The target was a DUF2283 domain-containing protein from Methanobacterium paludis.

Target sequence: MVLSMKKSNVELSFDMDYDYDYQNDSLFLYITDDYDYKRSLRLDNDLILDFDESNVPVAMEILHASKRFNTARLNLRKPLGLNMNIEIGKDYIRIKAAFNINIRNKPTPLELNAEGENSINLPSCATHFAAVA

Starting minibinder sequence: MSEIINLLRRLLARHKIQKIIFKSQADEIYELVEKEDISDEELREKIKDLLKEMIDSGFEKAKVILEILEEQ

Folding the sequences together gives this model.
């Protein structure tokens, strides 16, 4: 993880892991470093962002993940990789995630795009998350 | 029934501090389930009550979980 402290652009990069709860169809994405949970924000019906003591996004819960990605739950058990970007601006939070799965030996990209309001005035920042299966 | 109890287990597994704070109340629920000494309706209400206590303590994620439980 590298933290940039330049005043005009704060960019963070984390290694992440995931945990898919097949029974509840919930996909939990979290940084591999230890973090101290502080608060959560529900961006929409299916997305919950978790933040640490410094208001850095450190985890995300995707509810009804198979429906959100329009795929069978079995396909979410063994992803090939994940890249996610979370952008926090003054008035918005934007998420772009790409989740690669293997369907019948064919790599298939799944995309998630979401946007919500920065209703709690989080500091502006851009965070990149990457996981390798 | 098992889906409801798994929601609680997963919530607490993700949040160490809340797992410690609410351990006694959660363990009481788990024991009732293990002994088959609780109906599905009673279990649902006990879990909702615990989630409400968590919300009152400032654990905002419990509010989202409660909404999910009530949507079922």
């Amino acid at each position: 993880m590298v933290l940039s402290m330049k005043k005009s652009n704060v960019e963070l990069s984390f290694d992440m892991d995931y945990d898919y709860d097949y029974q509840n169809d919930s996909l939990f994405l979290y940084i591999t470093d230890d973090y101290d949970y502080k608060r959560s924000l529900r961006l929409d019906n299916d997305l919950i962002l978790d933040f640490d003591e410094s208001n850095v996004p450190v985890a995300m819960e995707i509810l009804h993940a198979s429906k959100r990605f329009n795929t069978a739950r079995l396909n979410l058990r063994k992803p090939l990789g994940l890249n996610m970007n979370i952008e926090i601006g003054k008035d918005y939070i934007r998420i772009k995630a790409a989740f690669n799965i293997n369907i019948r030996n064919k790599p298939t990209p799944l995309e998630l795009n979401a946007e919500g309001e920065n209703s709690i005035n989080l500091p502006s920042c851009a965070t990149h998350f990457a996981a390798v299966a | 029934m098992s889906e409801i109890i798994n929601l609680l287990r997963r919530l607490l597994a993700r949040h160490k501090i809340q797992k410690i704070i609410f351990k006694s109340q959660a363990d009481e629920i788990y024991e009732l389930v293990e002994k088959e000494d609780i109906s599905d309706e009673e279990l649902r209400e006990k879990i909702k009550d615990l989630l409400k206590e968590m919300i009152d303590s400032g654990f905002e994620k419990a509010k989202v979980i409660l909404e999910i439980l009530e949507e079922q």

All structures and binding changes described here were predicted by computation, not observed in experiments.

## Mutant 1: K61N

For K61N, the predicted outcome was a loss of affinity. K61, in the binder's fourth helix, had rested against target S40 and formed salt bridges with target D50 and E61. The mutant could not be placed reliably on the target; presumably a short, neutral asparagine could not serve that acidic pair. The starting sequence remained the working design.

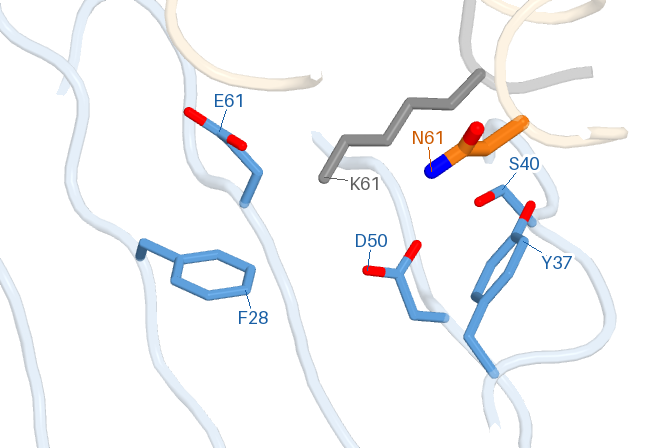
K61N with target F28, Y37, S40, D50 and E61, showing the old side chain in gray, the new in orange and target residues in blue. Here and below, any dashes link polar atoms that lie close in one sampled model; a bond that most other predictions lack is treated as absent in the text.

## Mutant 2: V64P

Once V64P was in the sequence, computed affinity was lower, and valine stayed. It had packed against target R42 and I48, whereas the mutant had no dependable binding geometry. Proline lacks a backbone amide hydrogen and probably disturbed helix 4.

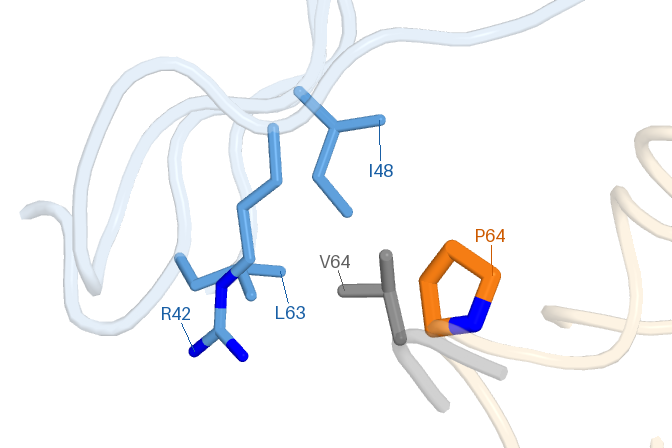
V64P, overlaid on the earlier pose, with target R42, I48 and L63.

## Mutant 3: N6Q

The binder bearing N6Q was predicted to bind about as well as the working design. In helix 1, N6 had only grazed target Q23 and N24, and glutamine made no lasting contact. Binder R10 lost its hydrogen bond to target S26, and binder R14 its salt bridge to target D19, at no evident cost. The substitution was not adopted.

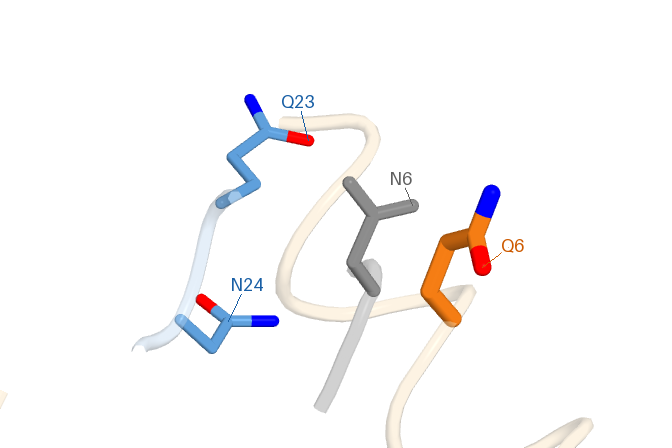
N6Q beside target Q23 and N24.

## Mutant 4: E67N

E67N brought a predicted loss of affinity and was dropped. The helix 4 glutamate had merely brushed target R42, so its contacts hardly explained why the mutant lacked a reliable pose. Lost charge attraction or asparagine's poorer helix propensity may have contributed.

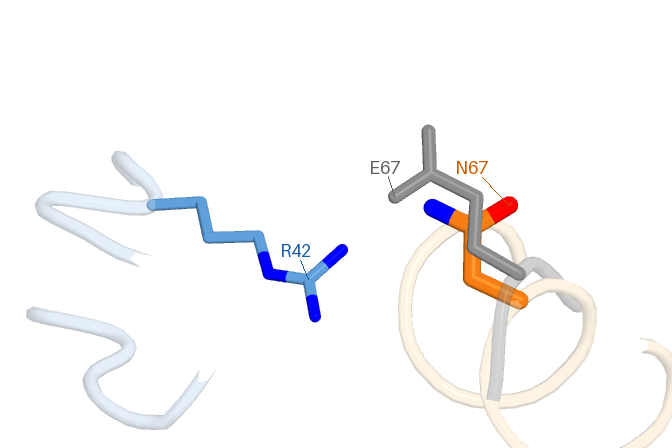
E67N, overlaid on the earlier pose, with target R42.

## Mutant 5: N6S, L11F and Q25R

With N6S, L11F and Q25R in place, predicted affinity was higher, and all three entered the working design. In helix 1, S6 hydrogen-bonded to target N24, which asparagine had only skimmed, while F11 packed against target E61 where leucine had made no stable contact. Position 25, in helix 2, engaged the target neither before nor after. The new helix 1 contacts offered a plausible explanation, but no substitution could be credited alone.

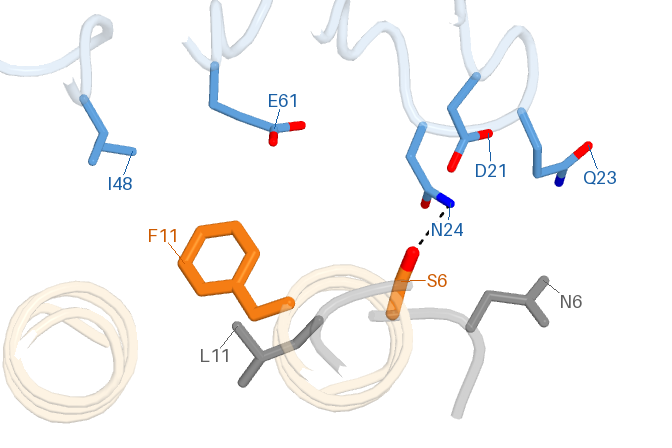
N6S and L11F with target D21, Q23, N24, I48 and E61.

## Mutant 6: H15N

The binder bearing H15N was predicted to hold the target better than the working design, and replaced it. Both histidine and asparagine lay against target Y37 from this loop position. The gains appeared elsewhere: binder S2 hydrogen-bonded to target Q23, binder E3 made a backbone hydrogen bond to target N24, and binder R14 met target Y35. The smaller loop residue may have let helix 1 settle more closely.

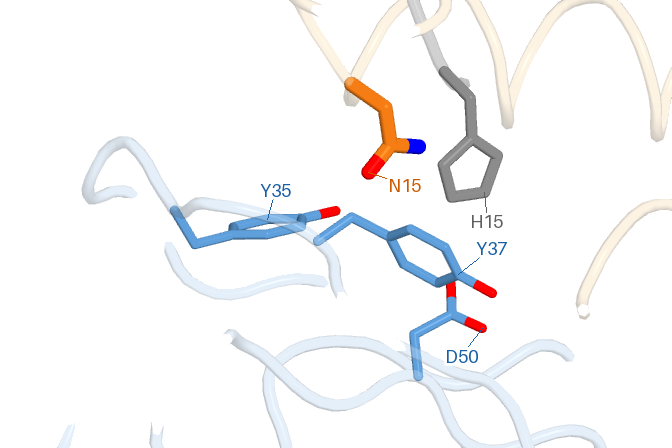
H15N with target Y35, Y37 and D50.

## Mutant 7: R10Y, E60D and I68Y

For R10Y, E60D and I68Y together, the predicted outcome was a large loss of affinity. R10, in helix 1, had formed salt bridges with target D21 and E61, hydrogen-bonded to S26 and leaned on F28. In helix 4, E60 had lightly touched target Y37, R39 and S40, and I68 had packed against target R42. No convincing complex emerged, and the set was discarded. Removing a cation from between two carboxylates was a likely cause, though the effects were not separated.

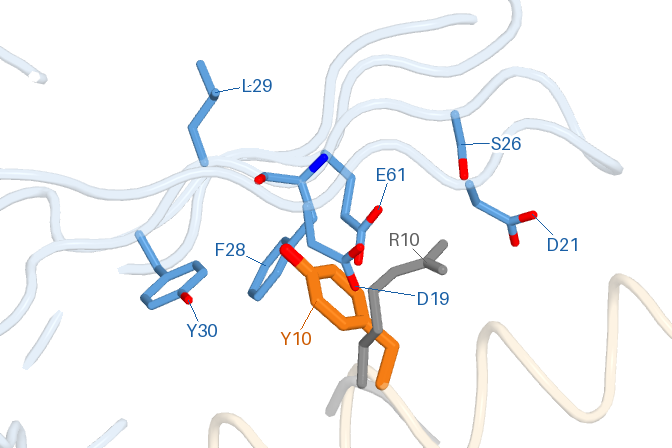
R10Y, overlaid on the earlier pose, with target D19, D21, S26, F28 and E61.

## Mutant 8: I68P

Once I68P was introduced, computed affinity was far lower, and isoleucine was retained. It had rested on target R42, but the mutant's placement was uncertain. As at binder position 64, proline probably both altered a packing surface and distorted helix 4.

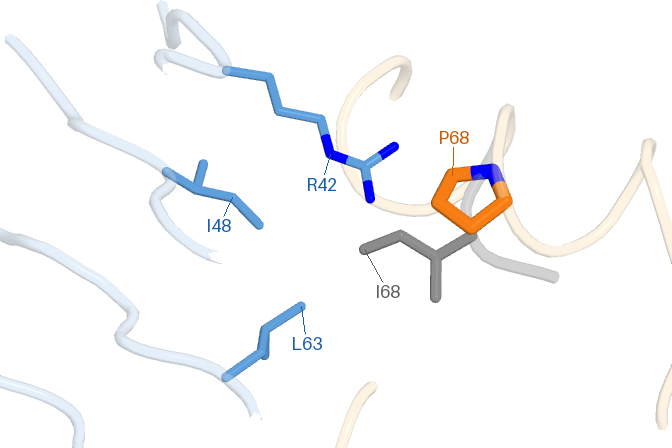
I68P, overlaid on the earlier pose, with target R42, I48 and L63.

## Mutant 9: S6Q

The S6Q binder was predicted to bind far worse than the working design and was set aside. Serine had by now hydrogen-bonded to both target D21 and N24; glutamine only lay against N24. The contacts that binder S2, E3 and R14 had gained with H15N disappeared, although binder F59 reached target Y37. Since glutamine had earlier matched asparagine here, the small hydroxyl side chain seemed to allow a close fit that neither amide could.

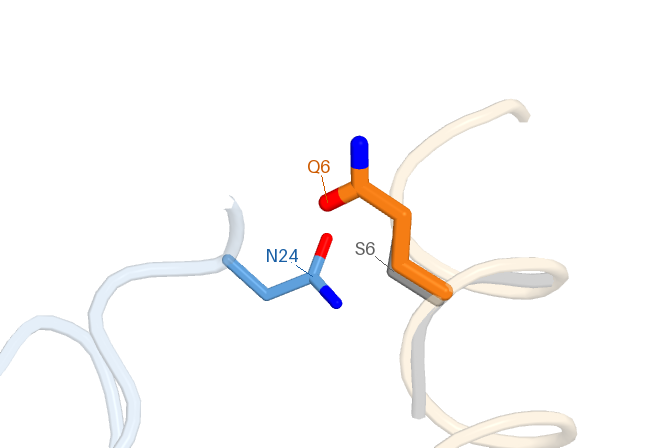
S6Q beside target N24, with the earlier binder overlaid on the new pose.

## Mutant 10: E60D

For E60D alone, the prediction was essentially no change in affinity, and glutamate stayed. Aspartate packed against target R39, replacing glancing contacts with target Y37, R39 and S40. Binder K61 gained contact with target I48 but lost its salt bridge to target E61. This tolerance suggested that mutant 7 had suffered mainly from R10Y, I68Y or both.

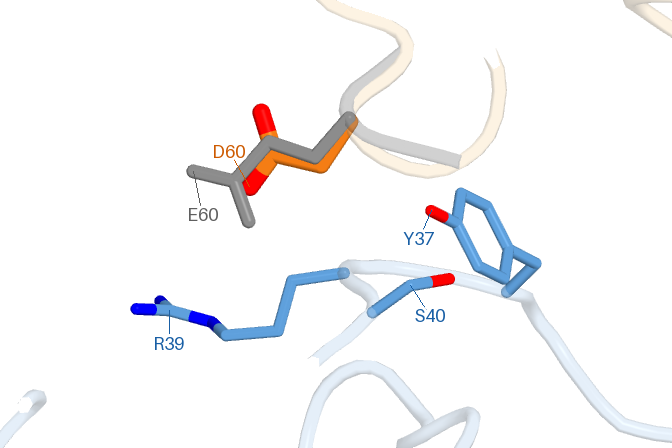
E60D with target Y37, R39 and S40.

## Mutant 11: I68W

With I68W in the sequence, modelled affinity was far lower, and the substitution was rejected. Isoleucine's packing against target R42 gave way to a complex with no well-defined arrangement. Tryptophan is hydrophobic and suits a helix better than proline does, so excess bulk was the likelier problem here.

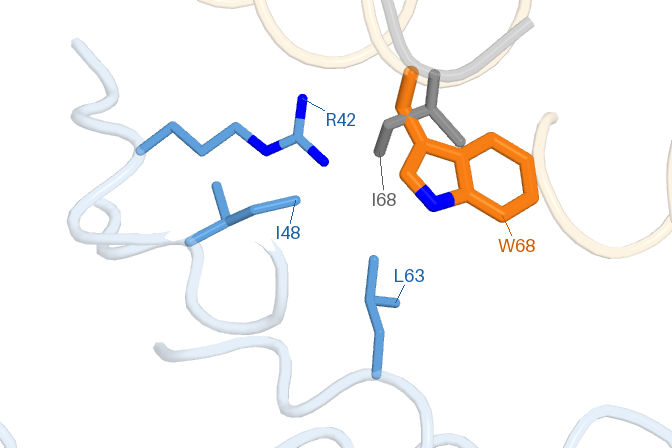
I68W, overlaid on the earlier pose, with target R42, I48 and L63.

## Mutant 12: R14Y

The binder carrying R14Y was expected to bind about as well as the working design. From helix 1, arginine had contacted target F28, Y30 and Y35 and hydrogen-bonded to the backbone of target I31. Tyrosine kept the F28 and Y30 packing and hydrogen-bonded to target D19. Binder R10 shifted a salt bridge from target D21 to D19, while binder S2 and S6 lost hydrogen bonds to target Q23 and N24, respectively. Either side chain apparently covered the aromatic patch adequately, and arginine was kept.

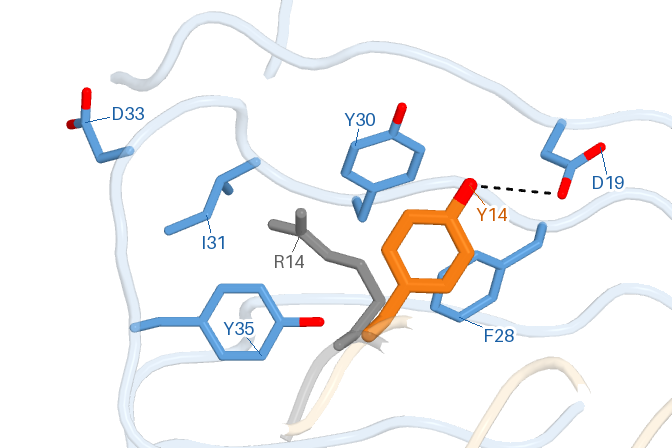
R14Y with target D19, F28, Y30, I31 and Y35.

## Mutant 13: R10H, N15L and E71W

R10H, N15L and E71W together gave a large predicted loss of affinity, and none was carried forward. They replaced the arginine bridging target D21 and E61, the loop asparagine against target Y37, and a helix 4 glutamate paired with target R42. No trustworthy pose remained. Loss of charge pairing on both helices was a reasonable explanation, but individual contributions were unknown.

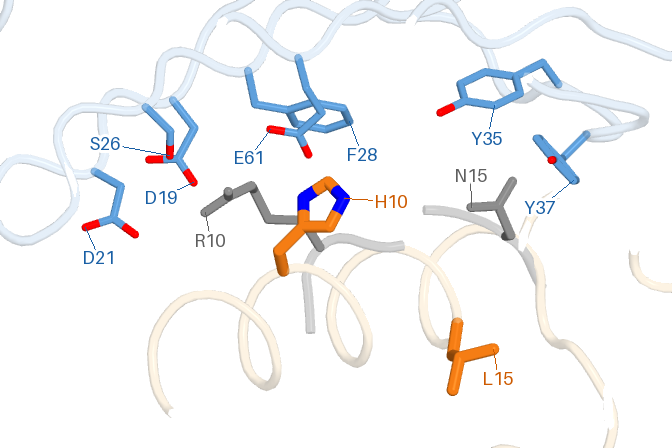
R10H and N15L, overlaid on the earlier pose, with target D21, S26, F28, Y37 and E61.

## Mutant 14: K19L

Once K19L was present, predicted affinity was far higher, and the mutant became the working design. Neither lysine nor leucine at this helix 2 position kept contact with the target. However, neighboring binder Q18 now packed against target Y37 and hydrogen-bonded to its backbone, and binder F59 also met Y37. The benefit thus seemed indirect, perhaps because leucine steadied helix 2 in a favorable position.

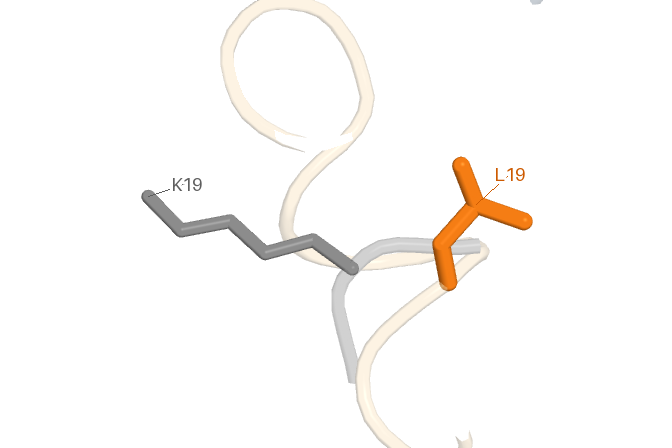
K19L, with no target residue near enough to draw.

## Mutant 15: S2N, E3L and L32K

The binder bearing S2N, E3L and L32K was predicted to bind much like the working design, which stayed unchanged. In helix 1, N2 made a backbone hydrogen bond to target N24, replacing serine's bonds to target Q23 and N24. L3 preserved glutamate's contacts with N24 and added packing against target L63. Position 32, in helix 2, remained unengaged.

Binder R10 traded its salt bridge with target D21 for one with D19 and gained hydrogen bonds to the target backbone at D19 and S26, while binder S6 lost its bond to target N24. Gains and losses apparently balanced.

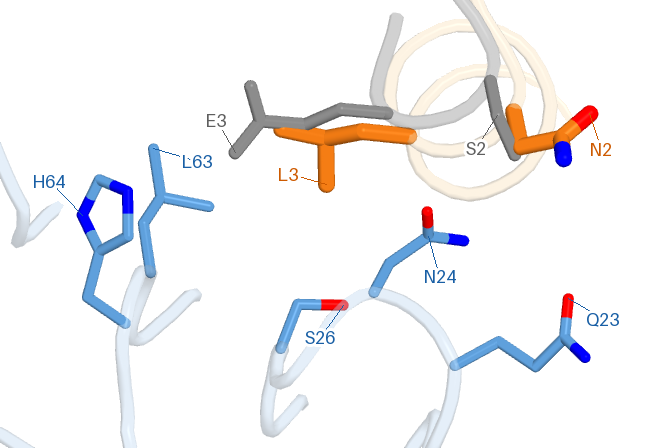
S2N and E3L with target Q23, N24, S26, L63 and H64.

## Mutant 16: K23V

For K23V, the computed outcome was no appreciable change in affinity, and lysine stayed. Neither side chain made a persistent target contact from helix 2. Unlike K19L, this exchange of lysine for a hydrophobic residue brought no new contacts elsewhere.

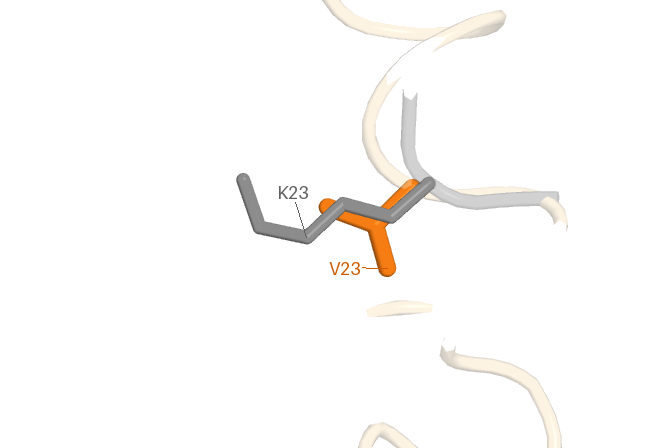
K23V, with no target residue near enough to draw.

## Mutant 17: E60D

When E60D was introduced into the design now containing L19, predicted affinity was again about unchanged. Aspartate once more exchanged glutamate's faint contacts for packing against target R39, apparently to little advantage, and was not adopted.

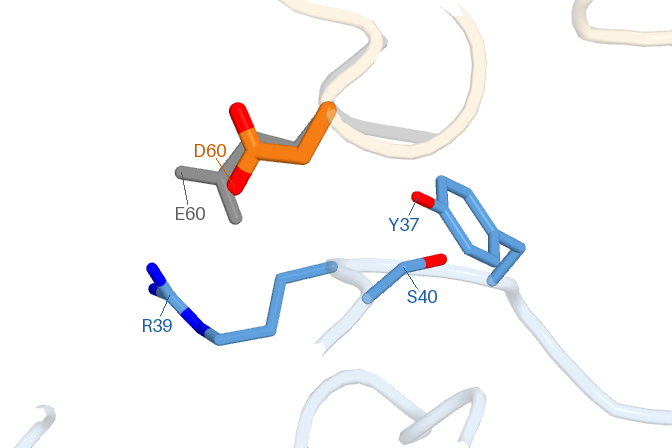
E60D beside target Y37, R39 and S40.

## What the predictions favored

The best design was mutant 14, which carried N6S, L11F, H15N, K19L and Q25R. It had a confidently modelled interface and was predicted to bind far better than the starting binder.

Final sequence: MSEIISLLRRFLARNKIQLIIFKSRADEIYELVEKEDISDEELREKIKDLLKEMIDSGFEKAKVILEILEEQ

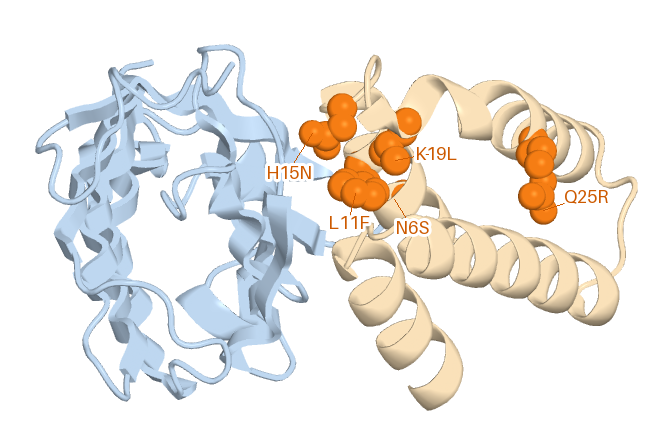
The final complex, with the target pale blue, the binder pale orange and side chains that differ from the start as orange spheres.

The predictions favored long, positively charged side chains at binder positions 10 and 61, facing target D21, D50 and E61, although R10 was never replaced alone. Along helix 1, they favored a small hydrogen-bonding serine at position 6 beside target D21 and N24, and accepted arginine or tyrosine at position 14 over target F28 and Y30. Target Y37 gathered binder F11, N15, Q18, F59 and K61 around it, with asparagine preferred to histidine at position 15 and leucine at position 19 apparently helping from outside the interface.

Near target R42 and I48, the favored helix 4 kept the moderately sized aliphatic V64 and I68 and the acidic E67 and E71. The changes to avoid were proline in that helix, tryptophan at position 68, glutamine in place of S6, asparagine in place of E67, and removal of the positive charges facing the target's acidic strands.